# Substitutions in a nanobody directed at a dUTP diphosphatase

A binder for this site on dUTP diphosphatase from Corynebacterium faced a mixed surface. Strands carrying isoleucine and valine lay beside glutamine, arginine and loops with acidic residues. Covering hydrocarbon can release ordered water, but covering a polar or charged group is costly unless it gains a new partner. The problem was to do both with one nanobody surface.

Target sequence: MQANLPTNYAHARRQGDAGLDLRAAGDTPHHIPAGAIRIIPTEITGEMLNLDPQHVALVCPRSGLAARGITVANSPGIIDAGYTGIIQVIIKNQGYSSFRVTPGDRIAQLLIMPHLGAQYFGDGTGERGTQSLGSSGLE

Starting nanobody sequence: QVQLQESGGGLVQAGGSLRLSCAASGSISSFIALGWYRQAPGKQRELVAVIYDDDADYADSVKGRFTISRDNAKNTVYLQMDSLRPEDTAVYYCNALQLDRSYYGYWGQGTQVTVSS

Structure prediction before any mutation:
């Protein structure tokens, strides 16, 4: 099974690369002050990924940005099968200067991995977006 | 778990105003970001406005005309849209990003805004 990616995404990957670069969507730059968290939409949706239940997508930092203090705050960000919406990246600027994201910039990368969740924990019976462990967030 | 329901869309003449509401089925005080996206026919869904705890960001095309706000007591986020233009015509979607095990947001079903010239 293959993702239905935007034009030229597959051509941008080099042979042997595990990750897919995630690019900032839209036409509006994002300014990320030092120490701030910002949510940056990407050009990729869960619908485009079309994950089967045996695979998970992980949103990971790019090494060049991480070296500059720009990371994915919840790395790895877990995208479960069945999520169809825009993949959004939670960027944390751990540096001392503001950082600018321009549309089209590669702000993270996406890895696809097999997982053993159902084998070890059983099939989930909850609906996507319903209570599982902490319905009020931090609890 | 959290359901989002938009309302307030409709037909309005250019220059007019609308206020969109997004009611959440649970507390919105735990979300790290609440926002509005829109999708015009044949176009990709785009960010319009997002509100964080202590600030907000807007798409350049709507700055000065749209205002995002939240009412945690009513578990509702609003988009006040003034000086509407035909190019604002789109389906508007509410989005909420919660701290949770999985990384993704909740989305509403959308409300149609049509601006006639």

All structures and outcomes here were computed rather than measured, and real binding may differ. Residues are numbered sequentially along each chain, not by an antibody scheme. Every substitution was in the nanobody, in one of its complementarity-determining regions (CDRs). Each step was made from, and compared with, the best design up to that point, called the parent.

## Step 1: p.Tyr104Glu

Tyr104, in CDR3, packed against target Tyr83. With glutamate in its place, predicted affinity was lower, and no reliable binding arrangement emerged. Exchanging a broad aromatic ring for a carboxylate probably sacrificed packing and added a charge that was costly to dehydrate.

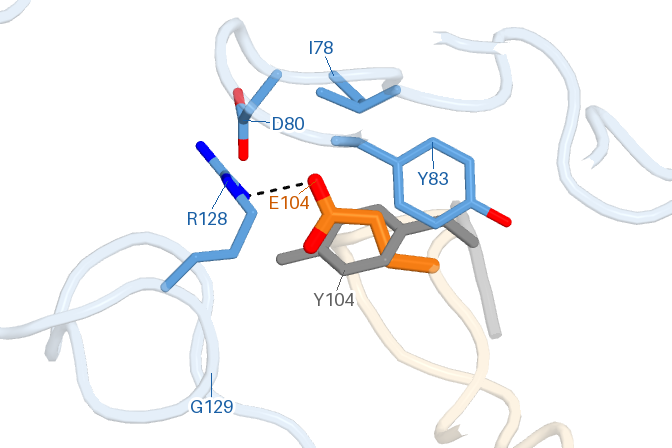
Position 104 in p.Tyr104Glu near target Asp80, Tyr83 and Arg128, with the old side chain gray, the new one orange and target residues blue. The close-ups each come from a single predicted structure, whose polar contacts are dashed; a bond that most other predictions lack is treated as absent in the text.

## Step 2: p.Arg101Asp

Arg101 of CDR3 only grazed target Ile78 and Leu133. The calculation disfavored aspartate and could not place the variant with confidence. So little contact was at stake that lost packing seemed an unlikely cause. The negative charge, or a changed loop shape, may have been responsible.

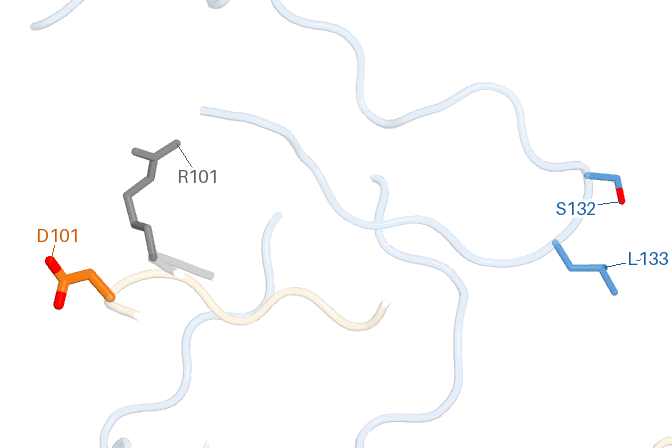
The p.Arg101Asp substitution beside target Ser132 and Leu133.

## Step 3: p.Asp55Tyr + p.Tyr103Val

Asp55 in CDR2 formed a salt bridge with target Arg38. Tyr103 in CDR3 lay against target Val59, Gly77 to Ile79 and Gln88 to Ile90, and hydrogen-bonded to the backbone of Ile78 and Gln88. Replacing both weakened the modelled interaction and left the complex uncertain. The lost charge pair and the smaller, branched valine were both plausible causes, and their effects could not be separated.

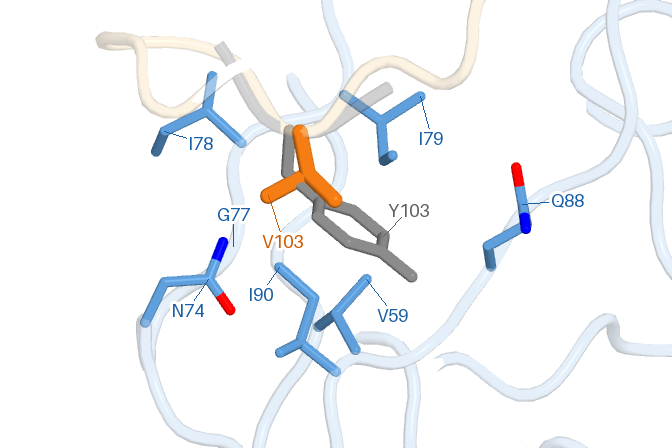
The p.Tyr103Val substitution among target Val59, Ile78, Ile79, Gln88 and Ile90.

## Step 4: p.Tyr52Trp

In CDR2, Tyr52 rested on target Arg38 and hydrogen-bonded to the backbone of target Ile39. Tryptophan was predicted to be deleterious. No dependable structure was obtained, but the larger ring system, lacking a hydroxyl, probably could not reproduce tyrosine's combination of packing and hydrogen bonding.

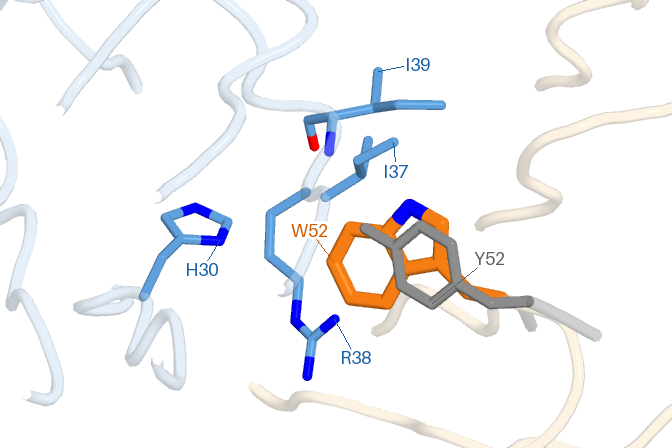
The p.Tyr52Trp substitution near target Ile37, Arg38 and Ile39.

## Step 5: p.Gln98Tyr

Gln98 of CDR3 made a hydrogen bond to the backbone of target Ser135. Tyrosine left predicted affinity essentially unchanged. The new ring packed against target Leu133, and nanobody Ala33 came into contact with target Ile39. Nonpolar contact may have roughly repaid the lost bond, and the parent was retained.

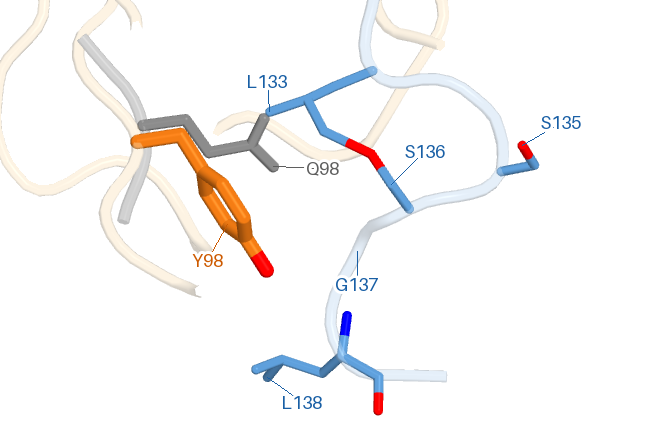
The p.Gln98Tyr substitution near target Leu133, Ser135 and Leu138.

## Step 6: p.Tyr103Glu

Here Tyr103 alone was replaced, in its position against target Val59, Ile78, Ile79 and Ile90. The modelled interaction became weaker, with no convincing docked arrangement. A carboxylate was probably a poor match for this largely hydrocarbon patch, which offered little compensation for stripping water from a charge.

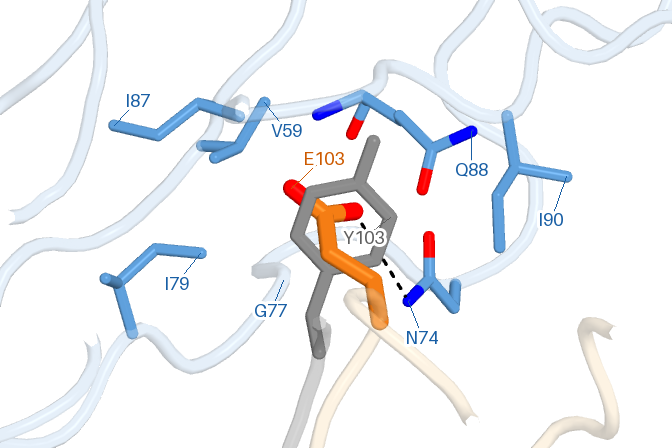
The p.Tyr103Glu substitution among target Val59, Ile79, Gln88 and Ile90.

## Step 7: p.Arg101Ile

Arg101, with its marginal contact to target Ile78 and Leu133, was next exchanged for isoleucine. This was predicted to be neutral and was not kept. Isoleucine merely brushed target Pro76, Gly77 and Ile78. Elsewhere, nanobody Ala33 met target Ile39, while nanobody Gln98 lost its bond to target Ser135. Position 101 apparently did not need a positive charge in this parent, although aspartate had been disfavored.

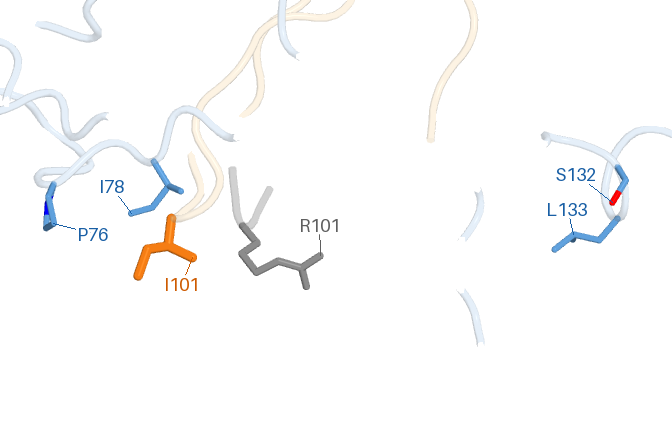
The p.Arg101Ile substitution near target Pro76, Ile78 and Leu133.

## Step 8: p.Leu99Asn

Leu99 in CDR3 packed against target Leu138. Asparagine lowered predicted affinity, and the variant's placement was unresolved. The two side chains are similar in size, so the likely difficulty was a polar amide where hydrocarbon had met hydrocarbon.

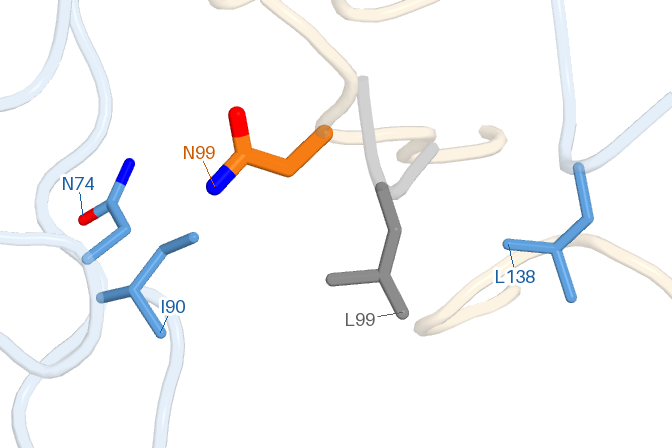
The p.Leu99Asn substitution near target Asn74, Ile90 and Leu138.

## Step 9: p.Arg101Thr + p.Gly105Glu

Both CDR3 residues made only light contact, Arg101 with target Ile78 and Leu133, and Gly105 with target Tyr83 and Gln88. The pair was disfavored by the calculation, which gave no trustworthy complex. Replacing glycine can crowd an interface or restrict the backbone, but threonine could also have contributed.

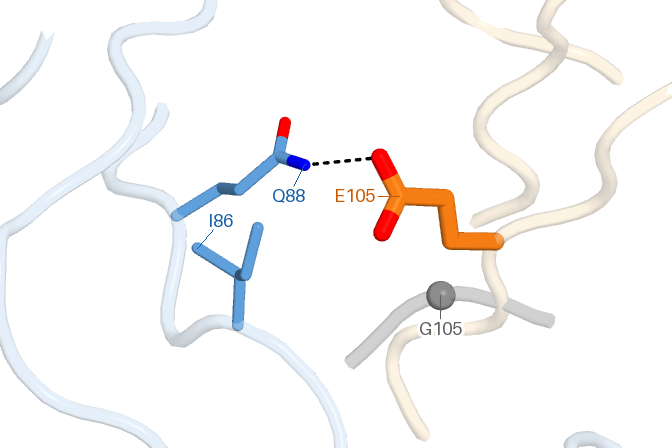
The p.Gly105Glu substitution beside target Ile86 and Gln88.

## Step 10: p.Ser30Tyr + p.Asp55Pro

Ser30 in CDR1 skimmed target Ser136, while Asp55 paired with target Arg38. Together the substitutions were predicted to be deleterious, and the binding mode became uncertain. Proline removed the charge and may have distorted CDR2, while tyrosine added bulk to CDR1. As in step 3, a second substitution prevented a clean test of the salt bridge.

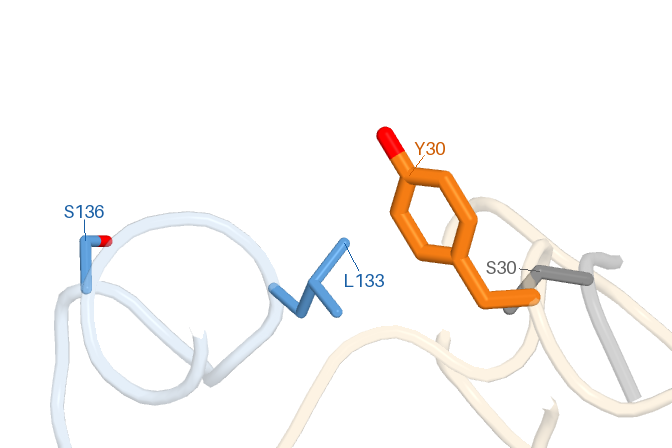
The p.Ser30Tyr substitution near target Leu133 and Ser136.

## Step 11: p.Tyr52Leu

Leucine replaced the Tyr52 that lay on target Arg38 and bonded to the Ile39 backbone. Predicted affinity fell, and no well-defined complex was found. Leucine offered neither a flat ring nor a hydrogen-bonding group. Taken with the tryptophan result, this suggested that hydrophobicity alone was insufficient here.

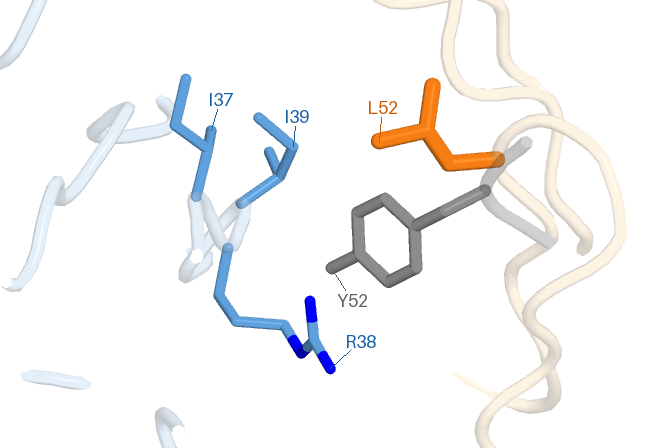
The p.Tyr52Leu variant laid onto the parent's pose, near target Ile37, Arg38 and Ile39.

## Step 12: p.Leu97Val

Leu97 of CDR3 packed against target Ile39 and Ile90. With valine, the modelled interaction became much stronger, and this variant became the parent.

Valine touched the same isoleucines. Nanobody Ala33 gained contact with target Ile39 and nanobody Gln98 lost its bond to target Ser135, but both changes had also accompanied the neutral step 7. The contacts therefore did not explain the gain. The shorter, β-branched side chain may have allowed a closer fit while keeping the contact nonpolar.

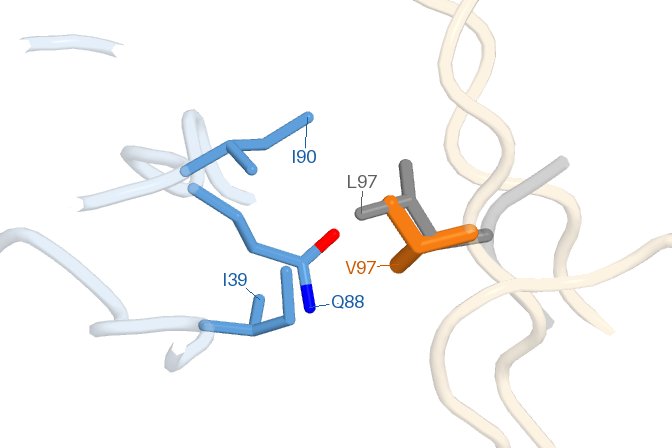
The p.Leu97Val substitution beside target Ile39, Gln88 and Ile90.

## Step 13: p.Tyr103His

In the new parent, Tyr103 packed against target Ile79, Gln88 and Ile90 and shared a backbone hydrogen bond with Ile78. Histidine made little difference to predicted affinity and was not carried forward. It kept that bond, lay against target Val59 and Gly77 to Ile79, and hydrogen-bonded to target Asn74 and the Gln88 backbone. A ring that was polar but could remain uncharged seemed an adequate replacement.

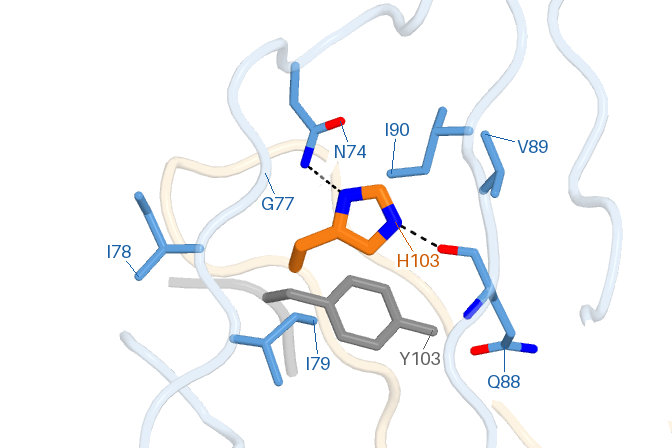
The p.Tyr103His substitution among target Asn74, Ile78, Ile79 and Gln88.

## Step 14: p.Tyr52Glu

Tyr52 now packed against both target Arg38 and Ile39, still bonding to the latter's backbone. Glutamate was strongly disfavored by the calculation, and the nanobody could not be reliably positioned. Although a carboxylate could in principle pair with the arginine, nanobody Asp55 and Asp57 were already nearby. Like tryptophan and leucine, glutamate probably failed to supply tyrosine's particular fit.

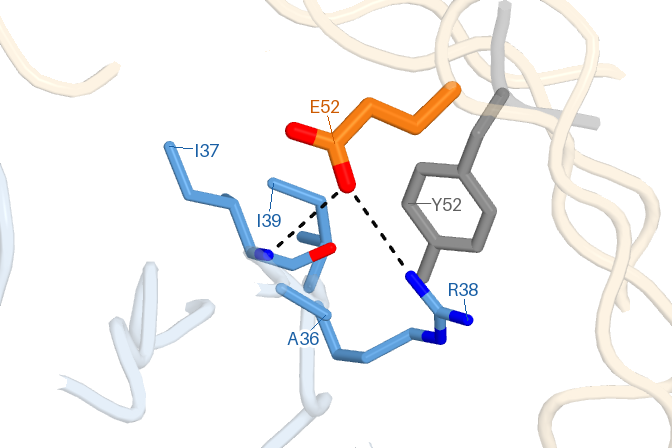
The p.Tyr52Glu substitution near target Ile37, Arg38 and Ile39.

## Step 15: p.Leu99Arg

In this parent, Leu99 sat against target Asn74 and Ile90. Predicted affinity was much lower with arginine. The nanobody shifted on the target, and the new side chain found no consistent partner. Together with the asparagine result, this pointed to a need for nonpolar packing at position 99.

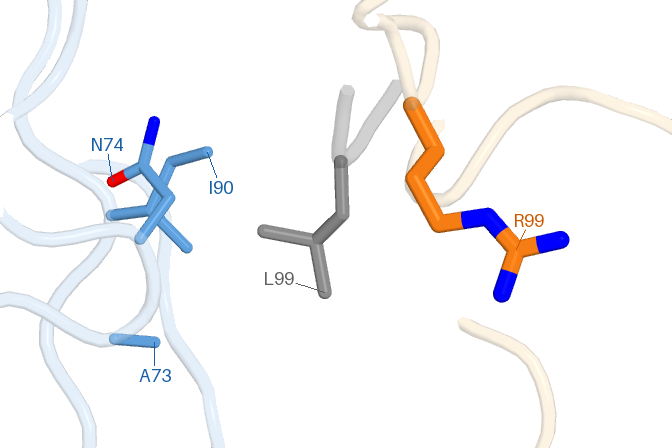
The p.Leu99Arg substitution near target Ala73, Asn74 and Ile90.

## Step 16: p.Ala33Gly

Ala33 in CDR1 packed against target Ile39. Removing its methyl group was predicted to be beneficial, and the variant, which retained Val97, became the parent. Glycine made only faint contact with the isoleucine, so added packing at this position was not the explanation. Extra room or backbone freedom may have let neighboring residues settle better.

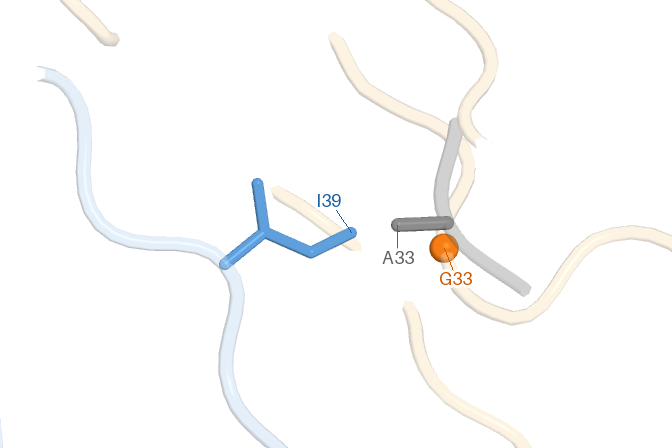
The p.Ala33Gly substitution beside target Ile39.

## Step 17: p.Gly33Phe + p.Tyr106Trp

Gly33 lay at the edge of contact with target Ile39. Tyr106 in CDR3 packed against target Ser132 and Gly134 and hydrogen-bonded to the Ser135 backbone. With both enlarged, the modelled interaction was far weaker and no credible arrangement emerged. Crowding by phenylalanine would fit the preference for glycine over alanine, but tryptophan also removed a hydroxyl, and neither substitution was tested alone.

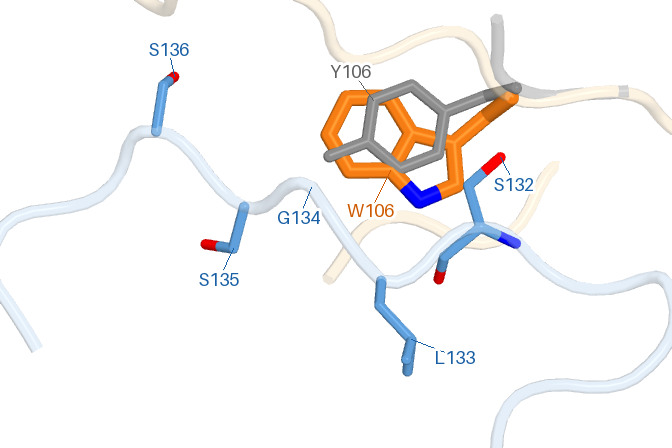
The p.Tyr106Trp substitution, with the variant laid onto the parent's pose, near target Ser132, Gly134 and Ser135.

## Step 18: p.Asp100Arg + p.Tyr103Asn

In CDR3, Asp100 lightly touched target Asn74, Ser135 and Ser136. Tyr103, in this parent, only grazed target Asn74 and Ile78. The double substitution raised predicted affinity and was kept.

The binding arrangement shifted. Arg100 hydrogen-bonded through its backbone to target Asn74, while Asn103 made just glancing contact with target Ile78 and Asp80. Nanobody Arg101 now packed against target Ile78 and bonded to the Ser75 backbone, and nanobody Tyr104 bonded to the backbone of target Gln88. Nanobody Leu99 lost contact with target Asn74, and Tyr106 lost its bond to target Ser135. The gain probably came from a reseating of CDR3, with Tyr103 already contributing little, but neither substitution could be credited separately.

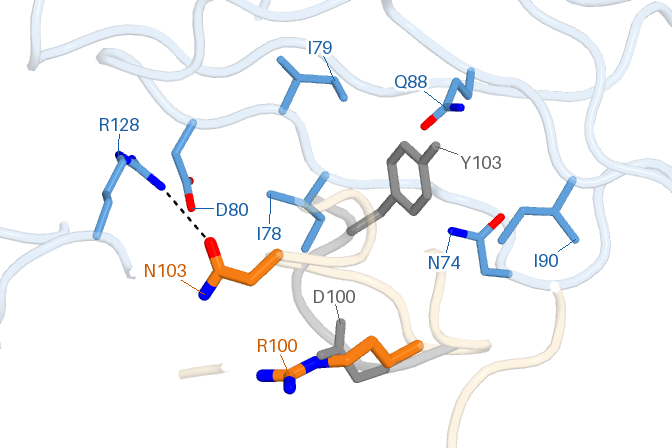
The p.Asp100Arg + p.Tyr103Asn substitutions near target Asn74, Ile78, Asp80 and Gln88.

## The resulting design

The best design overall carried p.Ala33Gly + p.Leu97Val + p.Asp100Arg + p.Tyr103Asn. Its predicted affinity was much higher than that of the starting nanobody, and its interface was modelled with confidence.

Final nanobody sequence: QVQLQESGGGLVQAGGSLRLSCAASGSISSFIGLGWYRQAPGKQRELVAVIYDDDADYADSVKGRFTISRDNAKNTVYLQMDSLRPEDTAVYYCNAVQLRRSNYGYWGQGTQVTVSS

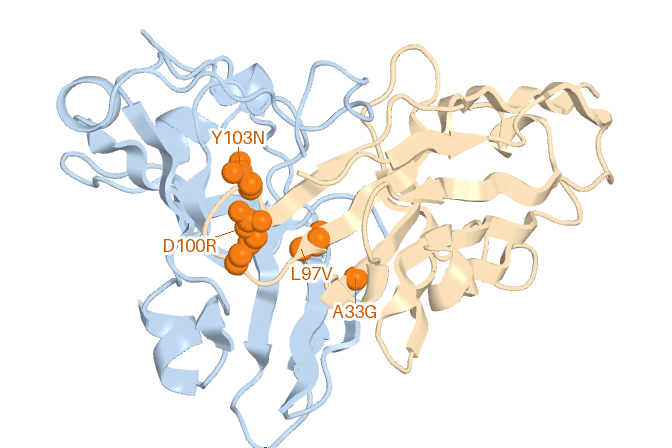
The whole final complex, with the target pale blue, the nanobody pale orange and side chains that differ from the start as orange spheres.

## What the predictions favored at this site

The calculations favored compact, nonpolar coverage of target Ile39 and Ile90. Nanobody Ile32 and Val97 touched both, and Leu99 packed against target Ala73 and Ile90. Valine was preferred to leucine at position 97, and glycine to alanine at nearby position 33.

Around target Arg38, the favored arrangement was nanobody Tyr52, whose replacements were all disfavored, with salt bridges from Asp55 and Asp57. The individual value of those bridges was not established. Nanobody Tyr37, Asn95 and Trp107, never varied, kept their hydrogen bonds to target Gln88 or Tyr83.

In CDR3, the best model had Tyr104 against target Gly77, Ile79 and Ile90, with Arg100 and Arg101 bonding along target Asn74 to Ile78. Position 103 depended on context: histidine was tolerated, and asparagine was favored in combination with Arg100.

The predictions argued against polar or charged residues at nanobody position 99, acidic replacements at 52, 101, 103 and 104, and, less certainly, bulk at 33. Overall they favored a close nonpolar fit over the target's isoleucines, bordered by hydrogen bonds and salt bridges.